# Designing a minibinder for DSY2577

The target is the UPF0102 protein DSY2577 from Desulfitobacterium hafniense: MSEHRQALGRYGEELAVKHIRQAGLTVLECNYRCPLGEMDIIAREGETIIFIEVRTRSTGSRGWGEESITAKKRERLYRIATHYLKYRNYKEWPSLRFDLIAIRCQDQEGKQPDIIWIRGI

The starting design is a 94-residue minibinder: MNNNQSIDIALLPAILEGFQAAIFAGFEKMEKATKKQLKKQKKIYKENGQEKYYPYYKKALKKAVKIYMKGGSLDDAFEYIRKIVKKAKKELGE

Structure prediction before any mutation:
């Protein structure tokens, strides 16, 4: 595991947090971990709780990672969301959404990262 | 056809959310929460012109909750949900 890839991932997550805050969302938690998996960002827009996966890719990577989500992955996402809601003592199932933020970071000096936010995956 | 994409967007996620919401309510409230999810989703499907999905949604949700209430695992319930989604894809031509 290279420190460079870890730093790229952390940088991508920081960009995503900044991006969603600029869009008016409130960040509730970052890097939520539970036995069922991880969730990069958990945020709120009004009464809706939004679970956000962040994918950071280097220049030259193919696609943005917007491919179809398997049934088993959807099951895992809902189980992680349920674990979080119980952890934070939610009394009722809230309005809830899953989002993807794909970030293509540039290795070259002066290049701005490309960001795509897919709401409701 | 594009119907498989519609089922993967309009049916599977709805069943998964409805099931998790129902069991989230706890055993004492699980049947009431199930009825609430059924009523809510029937209205959503009607408003979106997607009524063809409701019979599959209803069957999957009720049975998945019943499996869980009788001591089945989450995986047992999810397996049944996937079975109904597969049936819907075949029968609706999606």
């Amino acid at each position: 595991m290279s420190e460079h890839r870890q730093a790229l991932g952390r940088y991508g997550e920081e960009l995503a947090v900044k991006h969603i805050r600029q869009a008016g969302l409130t960040v509730l938690e970052c890097n939520y971990r539970c036995p069922l998996g991880e969730m990069d960002i958990i945020a709120r827009e009004g009464e809706t709780i939004i679970f956000i996966e962040v994918r950071t890719r280097s220049t030259g990577s193919r696609g943005w990672g917007e491919e179809s989500i398997t049934a088993k992955k959807r099951e895992r996402l809902y189980r992680i969301a349920t674990h979080y809601l119980k952890y934070r003592n939610y009394k009722e199932w809230p309005s809830l959404r899953f989002d993807l933020i794909a970030i293509r970071c540039q290795d070259q000096e002066g290049k701005q990262p490309d960001i795509i936010w897919i709401r409701g995956i | 056809m594009n119907n498989n994409q519609s089922i993967d967007i309009a049916l599977l996620p709805a069943i998964l959310e409805g099931f998790q919401a129902a069991i989230f309510a706890g055993f004492e409230k699980m049947e009431k929460a199930t009825k609430k999810q059924l009523k809510k989703q029937k209205k959503i499907y009607k408003e979106n012109g997607q009524e063809k999905y409701y019979p599959y949604y209803k069957k999957a949700l009720k049975k998945a909750v019943k499996i869980y209430m009788k001591g089945g695992s989450l995986d047992d319930a999810f397996e049944y949900i996937r079975k109904i989604v597969k049936k819907a894809k075949k029968e609706l031509g999606e």

The site centres on a helical stretch of the target, from A71 to K86, and the loop that carries Y90 and W93. It mixes aromatic side chains, such as Y78 and W93, with charged ones, such as R74, E75 and R79. The starting binder meets it with its first and fourth helices.

All structures and outcomes here are model predictions, and none comes from an experiment. Each trial makes one or more swaps in the parent sequence, meaning the best design so far, and is compared with it.

## The binder's first helix

What does E17I do? The binder's E17 rests against target Y78 and W93 and hydrogen-bonds to W93. The swap is expected to reduce affinity, so the parent sequence stays. The variant cannot be placed reliably on the target, perhaps because isoleucine's side chain cannot accept that hydrogen bond.

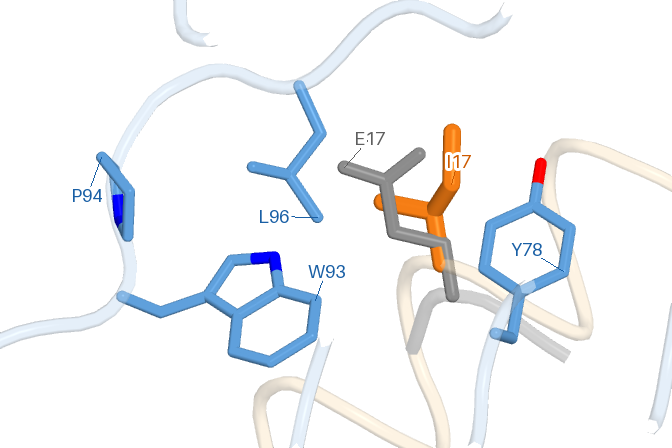
E17I is shown with the old side chain gray, the new one orange, and target Y78, W93, P94 and L96 blue. Dashes in these pictures mark polar contacts in a single prediction; a bond that most other predictions lack is treated as absent in the text.

How does P13N fare, a turn earlier, where the binder's proline lies against target R74? It is far superior by the score and becomes the parent sequence. N13 hydrogen-bonds to R74 and makes a backbone hydrogen bond with target Y78, while binder L12 loses touch with R74. The new bonds probably help, as may removing a proline, which tends to strain a helix.

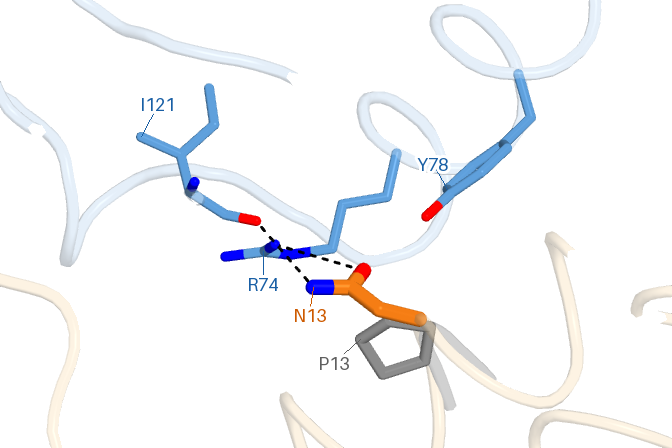
P13N appears beside target R74, Y78 and I121.

What happens with L16N, at a binder leucine that sits against target R74, E75 and Y78? Affinity is expected to fall sharply, and leucine stays. No dependable bound arrangement emerges. The smaller, polar asparagine likely fails to cover the tyrosine ring and the carbon stems of the charged residues.

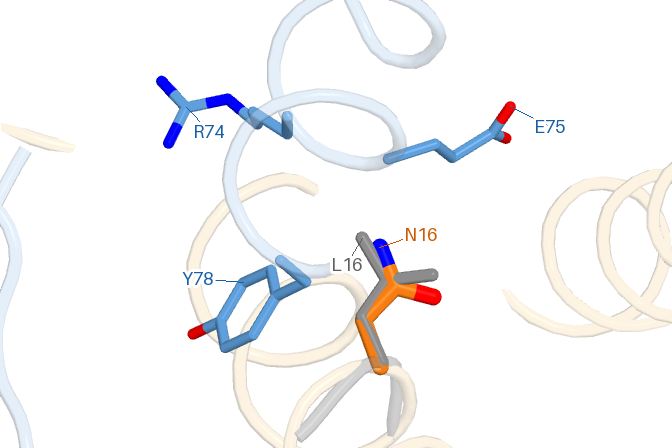
L16N is overlaid on the earlier design's pose, with target R74, E75 and Y78.

What comes of Q20M? The binder's Q20 touches target Y78 and W93 and hydrogen-bonds to T82. This swap is expected to enhance affinity and is carried forward. Methionine gives up the hydrogen bond but nestles among target Y78, R79, T82 and W93. In this parent sequence, the flexible nonpolar chain may gain more in packing than it loses in bonding.

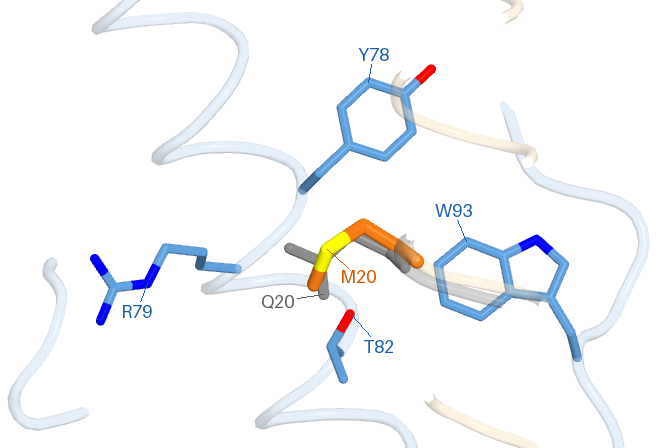
Q20M is drawn among target Y78, R79, T82 and W93.

## The helical bundle and the target's helix and loop

Does F27Y matter, in the binder's second helix, where phenylalanine has no lasting contact with the target? The score is about level, and the swap is not kept. Tyrosine makes no steady contact either, so its hydroxyl presumably finds no target partner.

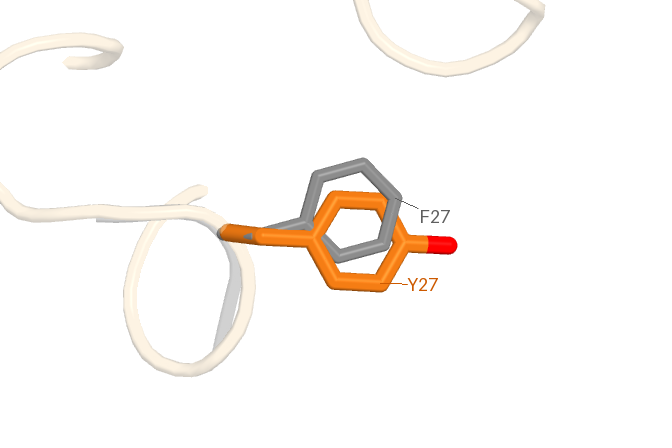
F27Y is shown with no target residue near enough to draw.

And K70N, at a lysine in the binder's third helix that also stands clear of the target? Predicted affinity hardly moves, so the parent sequence stands. N70 remains off the interface. Elsewhere, binder N13 loses its backbone hydrogen bond with target Y78, which suggests that this bond is dispensable.

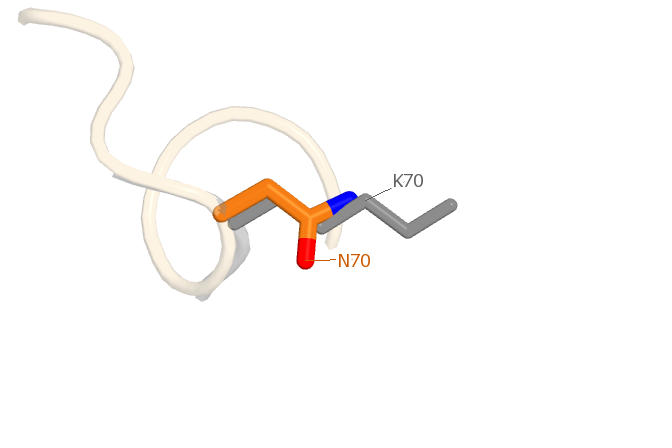
K70N is shown without target residues, as none lies close enough.

What follows from F24N? In the binder's first helix, F24 lies against target L85, K86, Y90, E92 and W93. The variant is far inferior by the score and is dropped. Its position on the target becomes uncertain, probably because a small amide cannot replace a broad ring among these aromatic and aliphatic side chains.

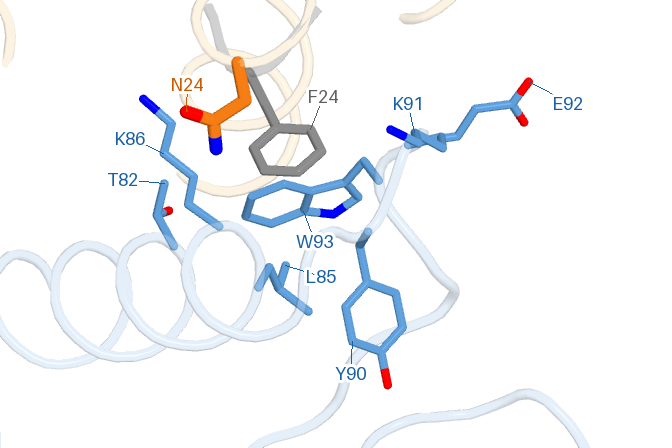
F24N is overlaid on the earlier design's pose, near target residues including L85, K86, Y90 and W93.

How do Q37R, Q41E and L74E act together? The binder's Q37 and Q41, in its second helix, make no steady target contact, while L74, in its fourth, leans on target R79. The trio is expected to enhance affinity, and all three enter the parent sequence. E74 forms a salt bridge with R79, R37 grazes target W93, and E41 stays clear. The charge pair is a plausible cause, though no swap is tested alone.

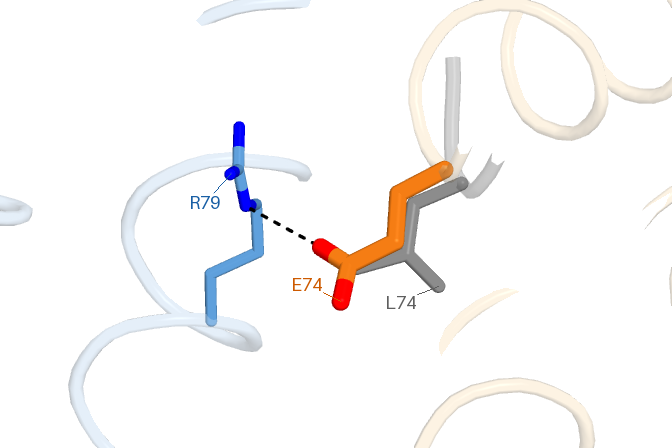
L74E is shown with target R79.

## The aromatic patch and the target's C-terminus

What does shortening the acid with E17D do, where binder E17 touches target Y78 and W93 and hydrogen-bonds to the latter? Expected affinity is essentially unchanged, and E17 stays. Aspartate preserves those contacts, though binder F24 loses touch with target T82. Set beside E17I, this suggests that an acidic hydrogen-bond acceptor matters more here than length.

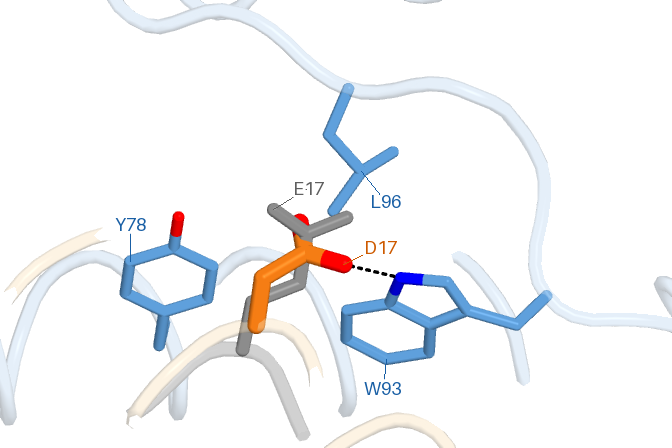
E17D appears with target Y78, W93 and L96.

How about N2Q, in the binder's opening loop, where asparagine hydrogen-bonds to the backbone of target G120? The two designs are comparable by the score, and N2 is retained. Glutamine only brushes G120, so the bond seems to contribute little.

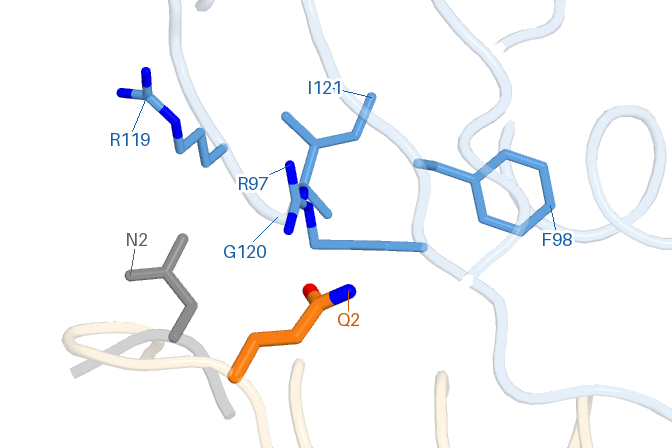
N2Q is drawn near target R97, F98, R119, G120 and I121.

What is the joint effect of Q5M, F24H and L38I? The binder's loop residue Q5 hydrogen-bonds to the backbone of target I121, and its F24 contacts target T82, L85, K86, Y90, E92 and W93. Its L38, in the second helix, has no steady target partner. Little change in affinity is expected, and the set is not adopted. M5 rests on I121, I38 stays clear, and H24 keeps L85, K86, Y90 and W93 while hydrogen-bonding to the Y90 backbone. Histidine's flat ring may stand in for phenylalanine, although gains and losses among the swaps could cancel.

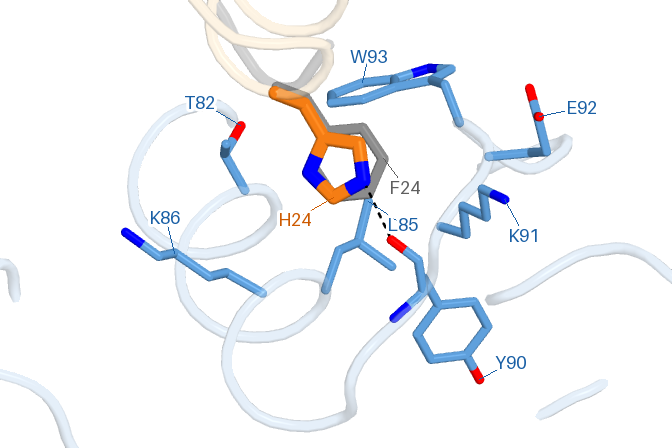
F24H is shown among target residues including L85, K86, Y90 and W93.

## The binder's fourth helix

What results from E74R, F78W and R82K? Binder E74 pairs with target R79, binder F78 lies on target E75 and R79, and binder R82 touches target A71 and forms a salt bridge with E75. The combination is expected to reduce affinity greatly and is discarded. R74 now puts a positive charge near R79, W78 shifts to A71, and K82 has no steady contact. Binder D75 also comes close to target E75. Trading salt bridges for repulsion probably hurts, but the swaps' separate shares are unknown.

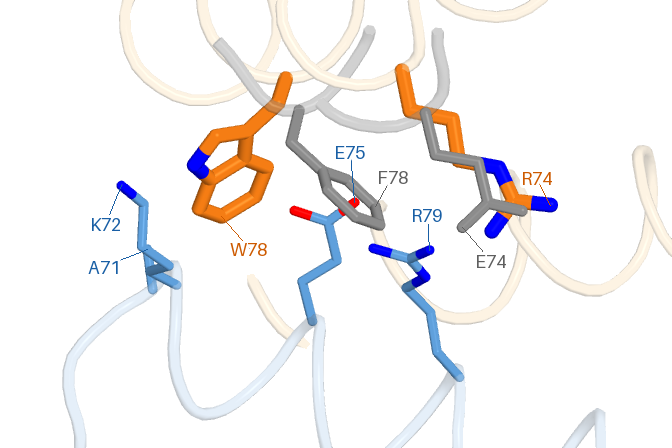
F78W and E74R appear with target A71, K72, E75 and R79.

## The first helix and the loop before it

How does F24K compare, replacing the binder ring that meets target T82, L85, K86, Y90, E92 and W93? By the score it is far inferior, so F24 remains. No trustworthy placement is found. Lysine lacks a flat face for packing, and its charge may be unwelcome beside target K86.

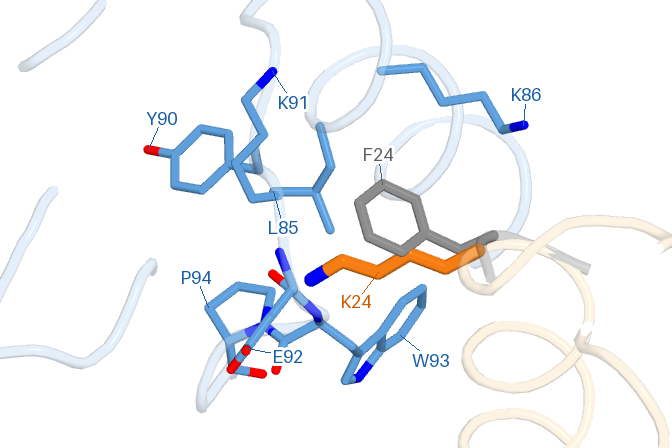
F24K is overlaid on the earlier design's pose, near target residues including L85, K86, Y90 and W93.

What do I9K, M20Y and F24I do to the binder's first helix? I9 skims target R74, M20 contacts target Y78, R79, T82 and W93, and F24 covers its patch from target T82 to W93. The result is inferior by the score and is set aside. K9 lightly touches target S68 and R74, Y20 keeps methionine's partners, and I24 trades target Y90 for K91. Binder N13 gains packing against R74, but binder Q5 loses its bond to target I121 and binder R82 leaves target A71. Losing the ring at position 24 may contribute, though these swaps cannot be separated.

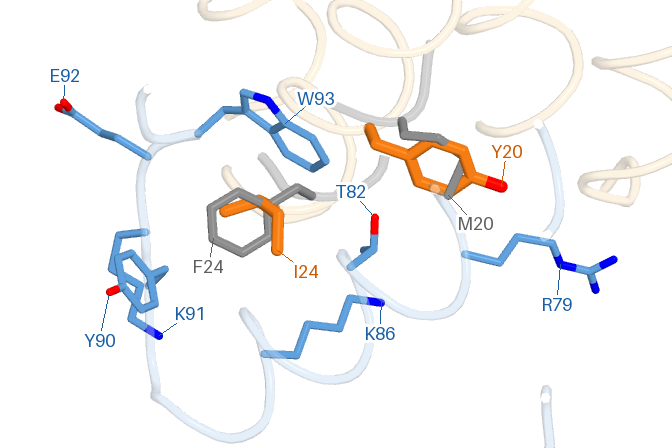
F24I and M20Y are drawn with target residues including R79, T82, K86, Y90 and W93.

What about L16A, I23N and F24Q in the same helix? Binder L16 lies on target R74, E75 and Y78, binder I23 just reaches target K86, and binder F24 covers the patch around target Y90 and W93. A large drop in affinity is expected, and the parent sequence holds. The variant has no reliable bound position. Stripping away nonpolar surface is the likely cause, in line with L16N and F24N.

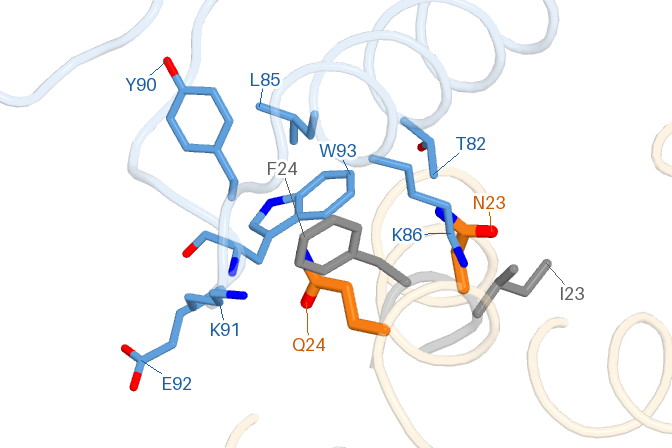
F24Q and I23N are overlaid on the earlier design's pose, near target residues including T82, K86, Y90 and W93.

What happens when M20Q restores the binder's original residue, where methionine touches target Y78, R79, T82 and W93? Predicted affinity is about the same, and M20 stays. Glutamine hydrogen-bonds to T82 and packs against the other three, now including R79. Methionine's earlier advantage may therefore depend on the surrounding sequence.

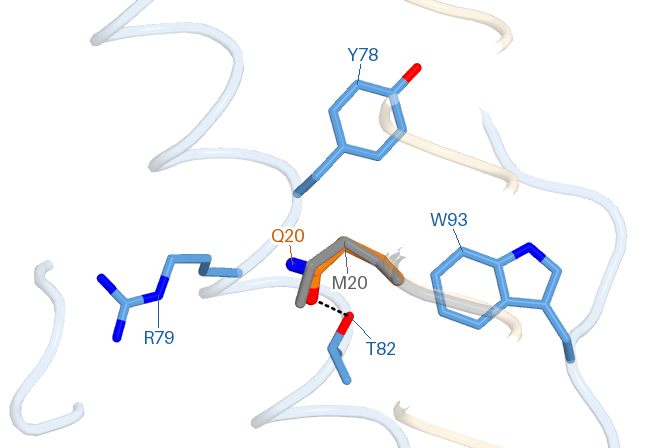
M20Q appears among target Y78, R79, T82 and W93.

Does N2H change matters, at the binder loop residue that hydrogen-bonds to the backbone of target G120? It is roughly equal by the score and is not kept. Histidine makes no lasting target contact, again suggesting that this bond matters little.

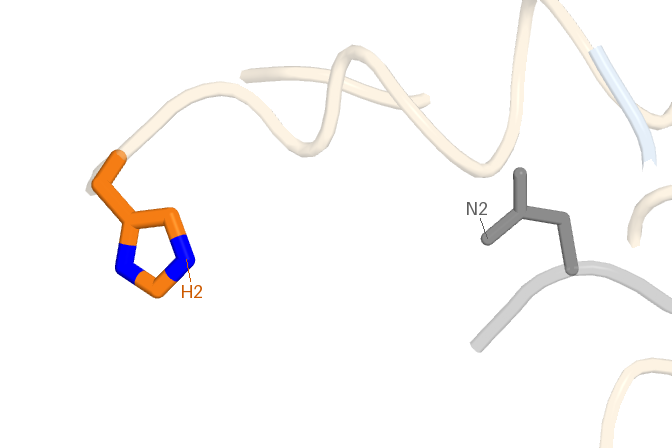
N2H is shown with the old binder overlaid on the new pose and no target residue near enough to draw.

## The whole interface

The best design carries P13N, Q20M, Q37R, Q41E and L74E. It is far superior to the start by the score, and its interface is predicted with confidence.

Its sequence is: MNNNQSIDIALLNAILEGFMAAIFAGFEKMEKATKKRLKKEKKIYKENGQEKYYPYYKKALKKAVKIYMKGGSEDDAFEYIRKIVKKAKKELGE

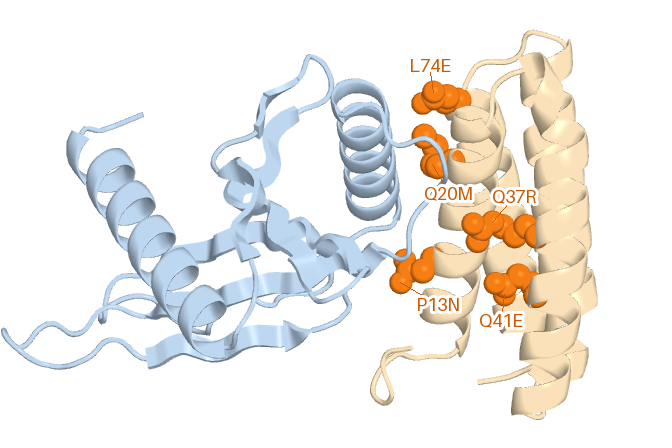
The final complex shows the target in pale blue and the binder in pale orange, with side chains that differ from the start as orange spheres.

The predictions favor a binder whose first helix combines nonpolar packing with well-placed hydrogen bonds. Leucine at 16 covers target R74, E75 and Y78, and a flat ring at 24 covers the patch around target Y90 and W93. Phenylalanine serves there, and histidine is tolerated in one combination. Asparagine at 13 bonds to target R74, and either acid at 17 bonds to target W93. Position 20 suits methionine, with glutamine comparable in the final sequence.

On the binder's fourth helix, the predictions favor complementary charges around F78: acids at 74 and 75 facing target R79, and arginine at 82 facing target E75. This advice rests on modelled contacts and grouped swaps. The swaps tried at binder positions 2, 27 and 70 make little difference. The predictions argue against proline at 13, asparagine at 16, isoleucine at 17, a ringless polar or charged residue at 24, and like charges facing target E75 and R79.